An arginine on a short helix, flanked by small side chains and a methionine, is the landmark of this site. The target is an RNA-binding S4 domain-containing protein from Acetobacteraceae, possibly just one domain of it, and the binder is a 124-residue nanobody. All structures, and all judgments of whether binding rises or falls, are computed rather than measured.

Target sequence: MSRRGARDVVGPREEAPQAQRLDLWLWHARFARSRNDCAEFIAAGQVRINRQRTVKAHAQVHLDDVLTLPSPDRRSVMVIRVAGFARRREGASAARMLYDVIPEIDEKHHT

Starting nanobody: DVQLVESGGGLVQAGGSLRLSCAASGFTYSRFLDYWGRQAPGKGREWVSGIDSRDGSTAYASSVKGRFTISRDNAKNTLYLQMNNLKPEDTALYYCARVDLYGDDDLYSISDHWGQGTQVTVSS

The predicted pose of the binder on its target:
């Protein structure tokens, strides 16, 4: 039995086009403690992919997709860009590299 | 009150090396993730490397793995990036960021703290 992992491979961003289920990606990126929590998030209509609300946990996520989701404390929204995919749920440092937080530096908001 | 200040950037020839530093001050939380990111014109922002303050575990973008090494000096509260075998494609504004970890789980705050950045220019 040979191991393919002995050779460095390009990262997820440089591999062939990838898609991953929204619930799995959110779990790998550590936006919740379990896939069930991710599915509840999605079913409640609290996630947007490229500005389109989705309630389907199996919706596909692609590189450079922009996700909008509630902050952990539910008091604001986070906007993130998908930067990669993982094959499993890894440590926090690796998980944080799966996305980039888009700053709201140029917002024009009327209240 | 919190501040991240990058230093160590400059002009270097291809194949050369640089060591970036990021000094953190004003932070009171002992559990955090530290990161290096970069932004070059025409390429958008890109993650470079991260390190977990709790166990020292690291992660790297595939484009820099084997050439760059992230590390911390906890006593100095300083993050480092050793960049070897630099290429023109590494030319960018390099910035550090910190995500404080709080609460009963590994959920992050909704925003990172980050610095102004330090320019790295690699000539061919």
């Amino acid at each position: 039995m040979s191991r393919r992992g002995a050779r460095d491979v390009v990262g997820p961003r440089e591999e062939a086009p990838q898609a991953q289920r929204l619930d799995l990606w959110l779990w790998h990126a550590r936006f919740a403690r379990s896939r069930n929590d991710c599915a509840e998030f999605i079913a409640a209509g609290q996630v947007r992919i490229n500005r389109q609300r989705t309630v389907k946990a199996h919706a596909q996520v692609h590189l450079d997709d922009v996700l909008t989701l509630p902050s952990p404390d539910r008091r604001s929204v986070m906007v993130i860009r998908v930067a990669g995919f993982a094959r499993r749920r890894e440590g926090a440092s690796a998980a944080r590299m799966l996305y980039d937080v888009i700053p709201e530096i140029d917002e024009k908001h009327h209240t | 009150d919190v501040q991240l200040v990058e230093s160590g950037g400059g002009l270097v020839q291809a194949g050369g090396s640089l060591r970036l530093s990021c000094a953190a001050s004003g932070f009171t939380y002992s559990r955090f993730l530290d990161y290096w990111g970069r932004q070059a014109p025409g390429k958008g922002r890109e993650w470079v490397s991260g390190i977990d303050s709790r166990d020292g575990s690291t992660a790297y973008a595939s484009s820099v793995k084997g050439r760059f090494t992230i590390s911390r000096d906890n006593a100095k509260n300083t993050l480092y990036l050793q960049m070897n075998n630099l290429k023109p494609e590494d030319t960018a504004l390099y910035y550090c960021a910190r995500v404080d970890l709080y609460g009963d789980d590994d959920l992050y705050s909704i925003s990172d703290h980050w610095g102004q950045g330090t320019q790295v220019t690699v000539s061919s």

Numbering runs sequentially along each chain, without an antibody scheme. At the start, that arginine, target R96, forms a salt bridge with binder D112 and lies against binder Y35 and Y108. Binder L33, W47, D52 and A59 meet the same helix, while D105 and D106 in CDR3 pair with target R33 and R30, respectively.

## Design 1: I110L and D112E

Applied to this binder, I110L and D112E are predicted to benefit binding. In CDR3, position 110 leaves target S71 and M78 for a light touch on P72, while the longer E112 keeps the salt bridge to target R96. Binder L107 gains packing on target A32, and binder D105 loses its packing on target R33. Neither substitution can be credited alone; both carry forward.

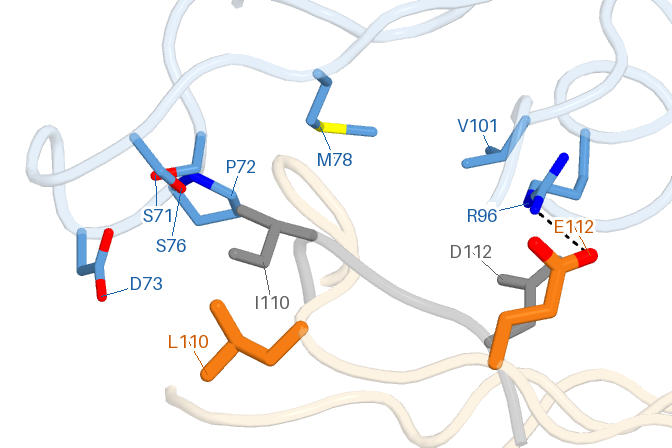
I110L and D112E near target P72, M78 and R96, with old side chains gray, new ones orange and target residues blue. Only one of the repeated predictions is pictured each time, with dashes for its possible hydrogen bonds; the text goes by what most predictions agree on, which may be fewer bonds.

## Design 2: R54I and S109I

When R54I and S109I enter the running best, predicted binding declines sharply. CDR2 position 54 loses a glancing contact with target A92, and the previously unengaged position 109 now rests on target Y99. The pose shifts, costing binder W47 its hydrogen bonds to target Y99 and D100, which may outweigh the new hydrophobic contact.

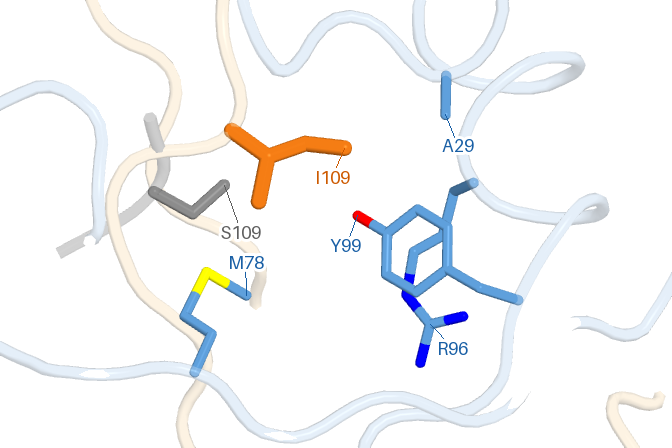
S109I near target M78, R96 and Y99.

## Design 3: L107K and Y108L

Per the model, L107K with Y108L probably impairs recognition. Binder L107 lies against target F31, A32 and R33, whereas lysine finds no lasting partner. Position 108 moves from brushing target P72 to packing against Y99 in a shifted pose. A charged side chain plausibly suits the leucine's spot poorly, though the two effects are not separated.

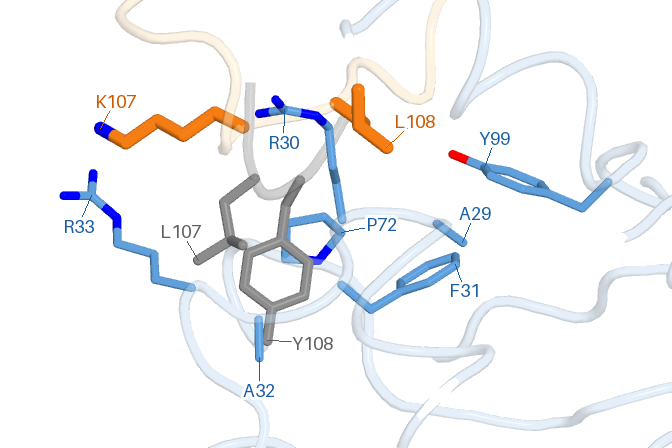
L107K and Y108L near target F31, A32, R33 and Y99.

## Design 4: S109R

With S109R alone, binding holds steady, per the model. Serine has no stable contact, and arginine only grazes target P72 and M78 as the pose shifts. Neither offers it a complementary charge, and the substitution is not kept.

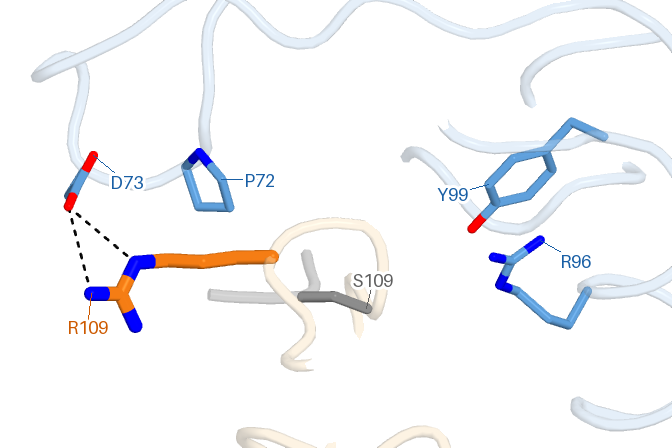
S109R near target P72, D73, R96 and Y99.

## Design 5: A59Q and V99W

Carrying A59Q and V99W, the binder is predicted to fall far short of the running best. A59 in CDR2 fits against target S93 and A94, and V99 in CDR3 against target R96. The variant cannot be placed reliably, so crowding of the helix by larger side chains is only an inference.

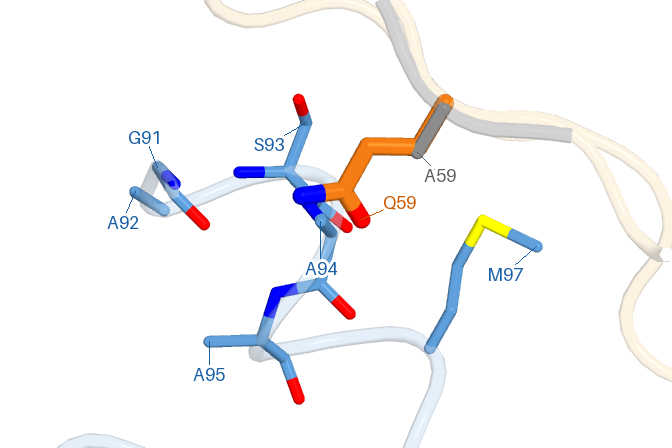
A59Q laid onto the earlier pose, near target S93 and A94.

## Design 6: L33D and L107G

L33D and L107G together are predicted to be highly detrimental. They remove the CDR1 leucine resting on target A92 and the CDR3 leucine covering target F31, A32 and R33. No trustworthy pose emerges, perhaps because nonpolar packing disappears from two loops at once.

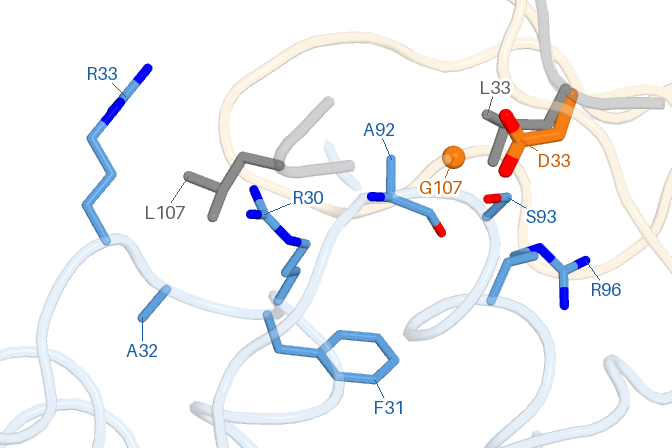
L33D and L107G laid onto the earlier pose, near target F31, R33 and A92.

## Design 7: L33E

When L33E is introduced by itself, modelled binding declines steeply. The leucine's contact with target A92 gives way to an uncertain pose. This isolates position 33: even with target R96 nearby, the spot appears to want a nonpolar side chain, and a carboxylate would be costly to bury.

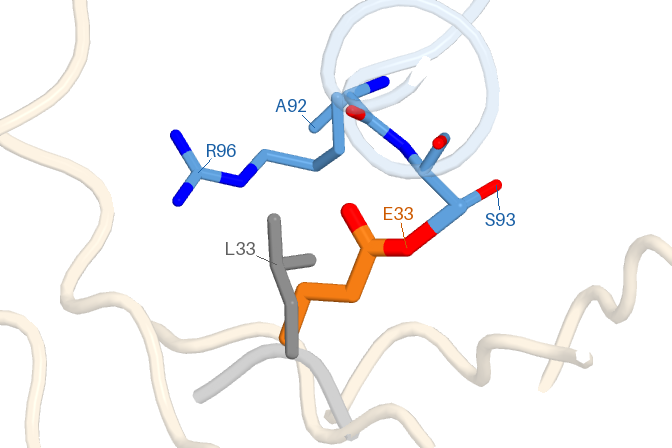
L33E near target A92, S93 and R96.

## Design 8: Y35L

According to the model, Y35L probably enhances recognition. The CDR1 tyrosine presses on target R96, while leucine sits lightly against target S93, R96 and M97. Lighter contact does not obviously explain a gain, although a smaller hydrophobic residue may let the helix settle more comfortably. Y35L joins the running best.

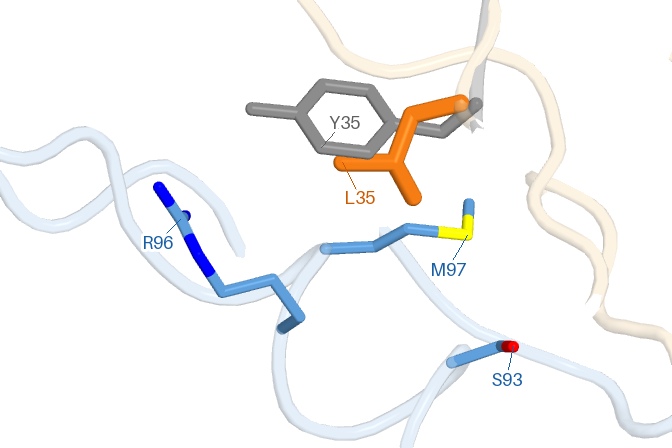
Y35L near target S93, R96 and M97, with the old binder laid onto the new pose.

## Design 9: D52I and L110W

With D52I and L110W, computed binding drops heavily. Beforehand, D52 in CDR2 has a backbone hydrogen bond with target S93, and binder L110 leans on target M78. The variant has no dependable pose; lost polarity at 52 or excess bulk at 110 could be responsible.

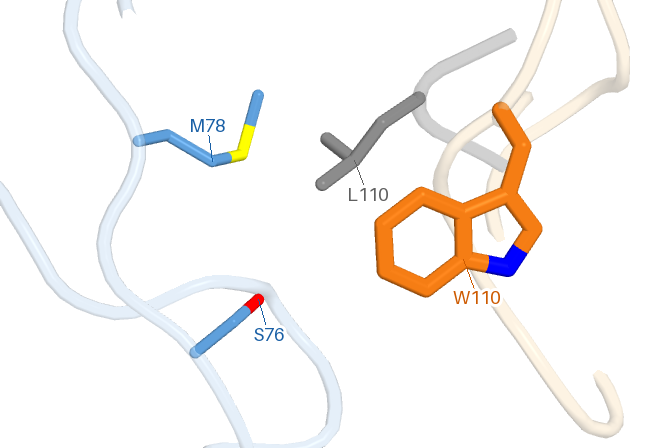
L110W laid onto the earlier pose, near target S76 and M78.

## Design 10: Y108P and S109R

Given Y108P and S109R, the binder is predicted to outperform the running best. Proline skims target P72 and D73 as tyrosine does, but R109 now lies against target D73, an opposite charge. Binder D104 and D106 replace D105 in bridging to target R33, and binder L110 moves from target M78 to P72.

Since S109R is neutral in design 4, proline may shape the loop so that arginine finds its partner, though Y35L has also arrived in between. Both substitutions carry forward.

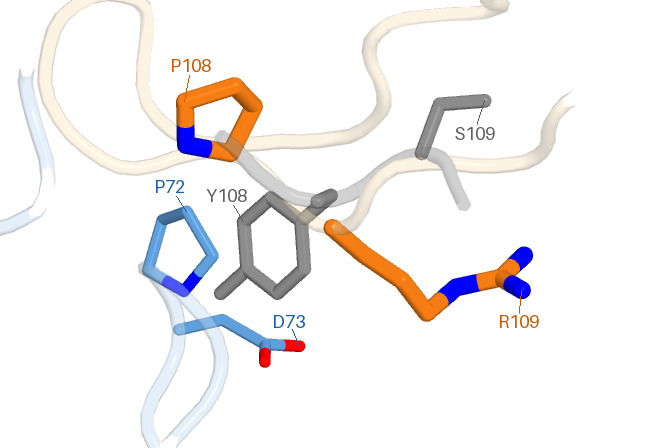
Y108P and S109R near target P72 and D73.

## Design 11: G50V and A59I

In this binder, G50V and A59I are predicted to be very harmful. Both CDR2 positions gain contact: V50 presses on target S93 and M97, which glycine only grazes, and I59 adds target M97 to S93 and A94. However, the pose shifts, breaking the salt bridges from binder R45 to target D100 and from binder D104 and D106 to target R33. The added bulk seems to displace the binder.

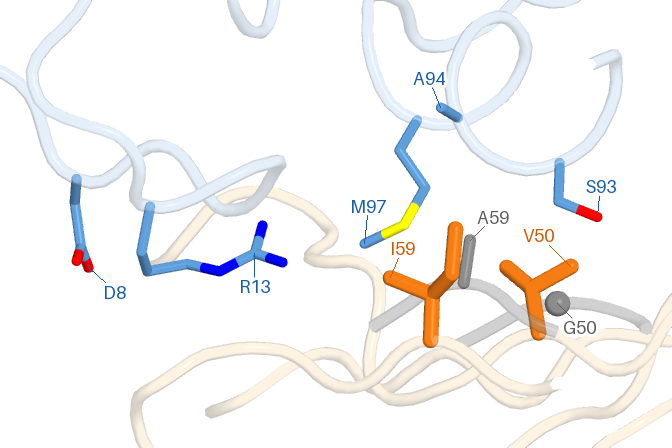
G50V and A59I near target S93, A94 and M97.

## Design 12: R109Y

When R109Y enters the running best, predicted binding declines. Tyrosine does not hold the contact with target D73, the pose shifts, and binder D105 takes over target R33 from D104 and D106. This single substitution suggests that arginine's charge and reach help position the loop.

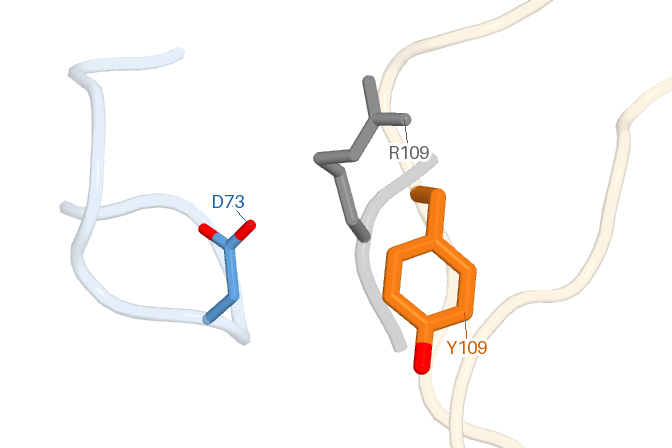
R109Y near target D73.

## Design 13: S30R and R109S

Per the model, S30R with R109S probably weakens recognition. Binder position 30, in CDR1, has no lasting contact either way, while serine at 109 lets go of target D73. Salt bridges from binder D104 and D106 to target R33 vanish again, as does binder R45's to target D100. That fits a role for R109 without clearing S30R.

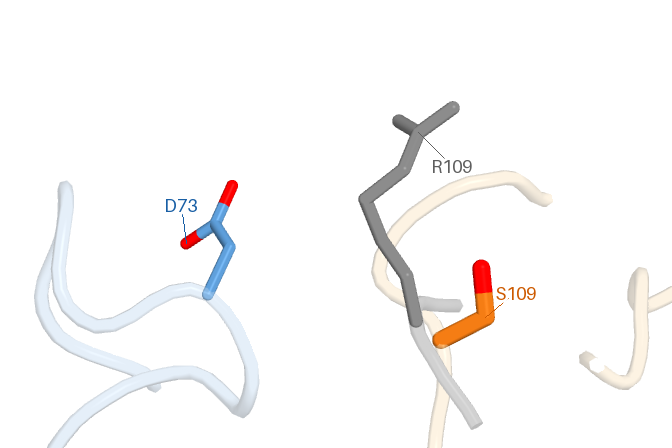
R109S near target D73.

## Design 14: D106G and R109F

With D106G and R109F, binding drops in the model. Binder D106 bridges to target R30, R33 and R89, a basic cluster well suited to an acid, and glycine keeps none of this. Phenylalanine at 109 loses target D73. Either lost charge could account for the decline.

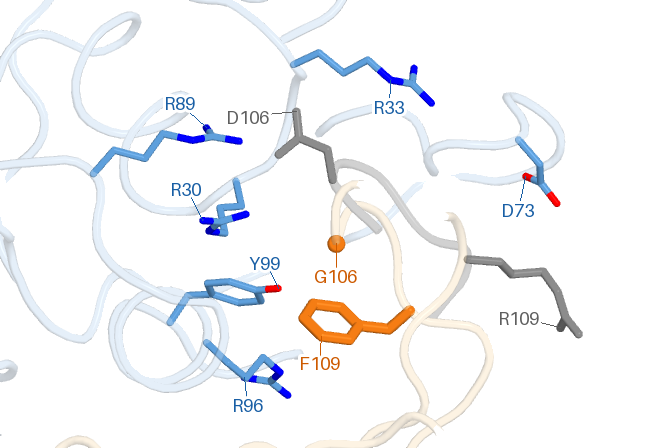
D106G and R109F near target R30, R33, D73 and R89.

## Design 15: G50H and T58M

Bearing G50H and T58M, the binder is expected to underperform the running best by a wide margin. In CDR2, G50 lies just within reach of target S93 and M97, and T58 of target R7 and D8. The variant gives no convincing pose. Histidine may be too large beside the helix, but methionine could contribute too.

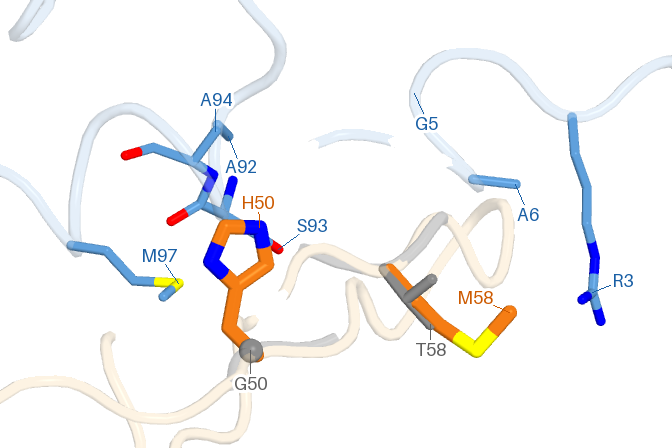
G50H and T58M laid onto the earlier pose, near target A6, S93 and M97.

## Design 16: L35Q

Applied here, L35Q is predicted to be severely detrimental. Leucine's light contacts with target S93, R96 and M97 look dispensable, yet glutamine leaves the complex without a reliable pose. With leucine favored over both tyrosine and glutamine, this position appears to prefer a moderately sized, fully nonpolar side chain.

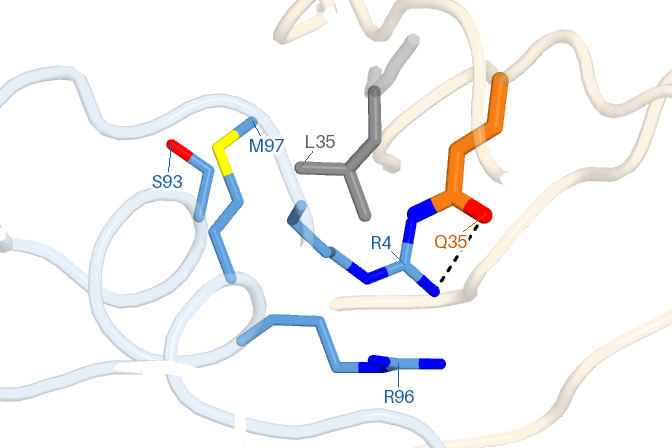
L35Q near target S93, R96 and M97.

## Design 17: D55G and R109N

When D55G and R109N are introduced, computed binding declines greatly. Binder D55 in CDR2 has no persistent contact, binder R109 meets target D73, and the variant cannot be placed with confidence. Losing the arginine probably hurts, but the contacts do not explain so large a fall.

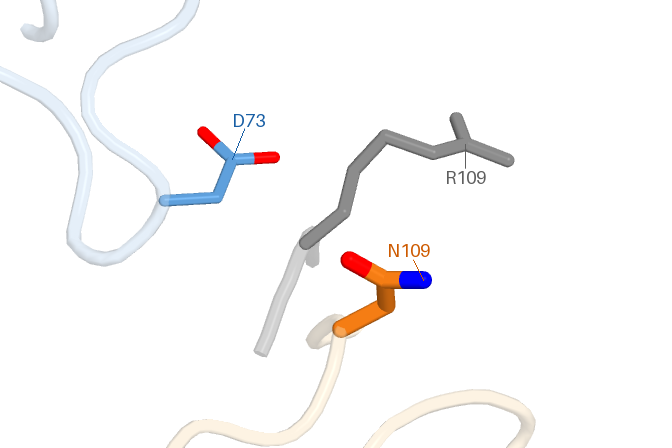
R109N near target D73.

## Design 18: P108Y and R109G

The model suggests that P108Y with R109G probably impairs recognition severely. The restored tyrosine lies against target R30, A92 and A95 and hydrogen-bonds to the A92 backbone, while glycine loses target D73. In the shifted pose, binder L107, L110 and E112 lose packing on target R33, P72 and V101, respectively. One well-connected residue apparently cannot compensate for a rearranged loop.

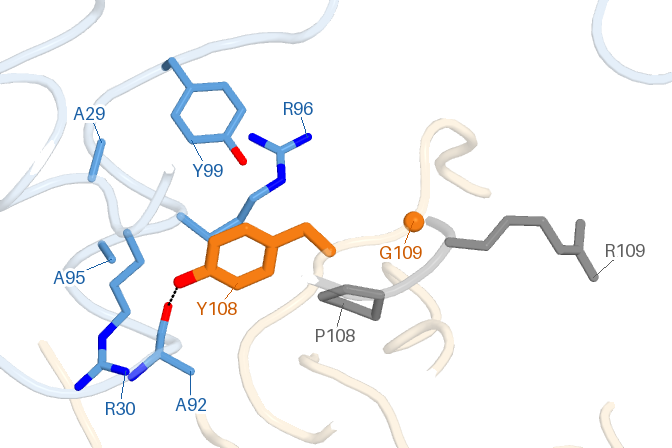
P108Y and R109G near target R30, A92 and A95, with the old binder laid onto the new pose.

## Design 19: L33S and G50T

With L33S and G50T, predicted binding plunges. Binder L33 covers target A92, S93 and R96, whereas serine merely brushes S93. Threonine at 50 loses even glycine's faint contact with target S93 and M97, and the binder adopts a different pose. This agrees with earlier losses at both positions without separating them.

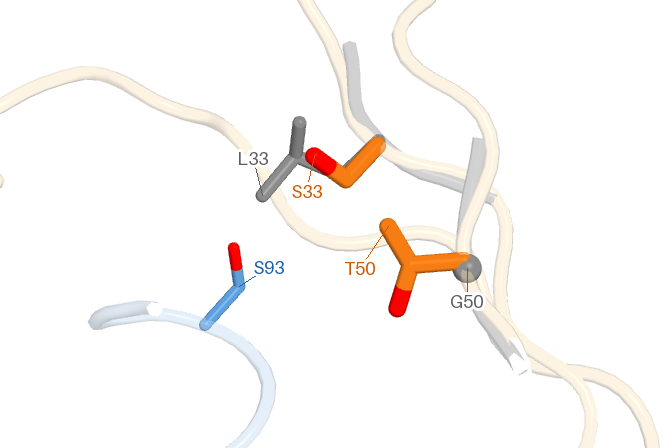
L33S and G50T near target S93, with the old binder laid onto the new pose.

## The overall best and what the target wants

Design 10 is the overall best, predicted to bind far better than the start. It carries Y35L, Y108P, S109R, I110L and D112E.

Final sequence: DVQLVESGGGLVQAGGSLRLSCAASGFTYSRFLDLWGRQAPGKGREWVSGIDSRDGSTAYASSVKGRFTISRDNAKNTLYLQMNNLKPEDTALYYCARVDLYGDDDLPRLSEHWGQGTQVTVSS

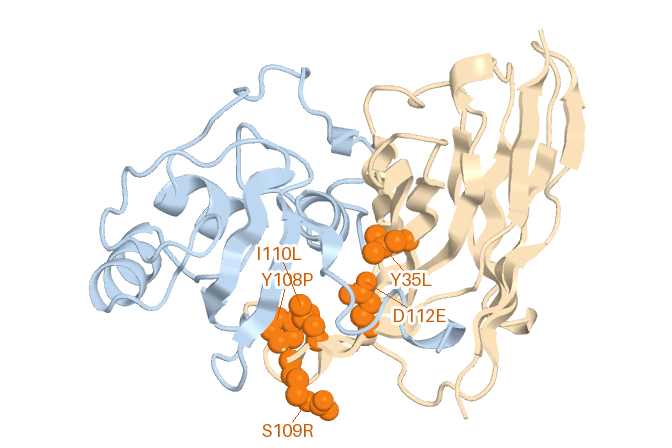
The whole final complex, with the target pale blue, the binder pale orange and side chains that differ from the start as orange spheres.

Around the target helix from A92 to M97, the predictions favor leucines at binder positions 33 and 35 and an acid at 112 to pair with target R96. Small residues at binder 50 and 59 and aspartate at 52 also look preferable, though that evidence comes from paired substitutions.

In CDR3, they favor acids at 104 and 106 facing the target's arginine cluster, leucine at 107 against target F31 to R33, and leucine at 110 against target P72. Arginine at 109, preceded by proline, suits target D73.

The framework also supports this confidently modelled interface. Binder R45 pairs with target D100, and binder W47 meets target M97 and Y99. Binder Y60 and S62 make backbone hydrogen bonds to the target's D8 to V10 strand.

The predictions argue against polar or acidic replacements for the CDR1 leucines, extra bulk where CDR2 meets the helix, and stripping matched charges from CDR3. They also give little reward to new local contacts that come at the expense of the existing pose.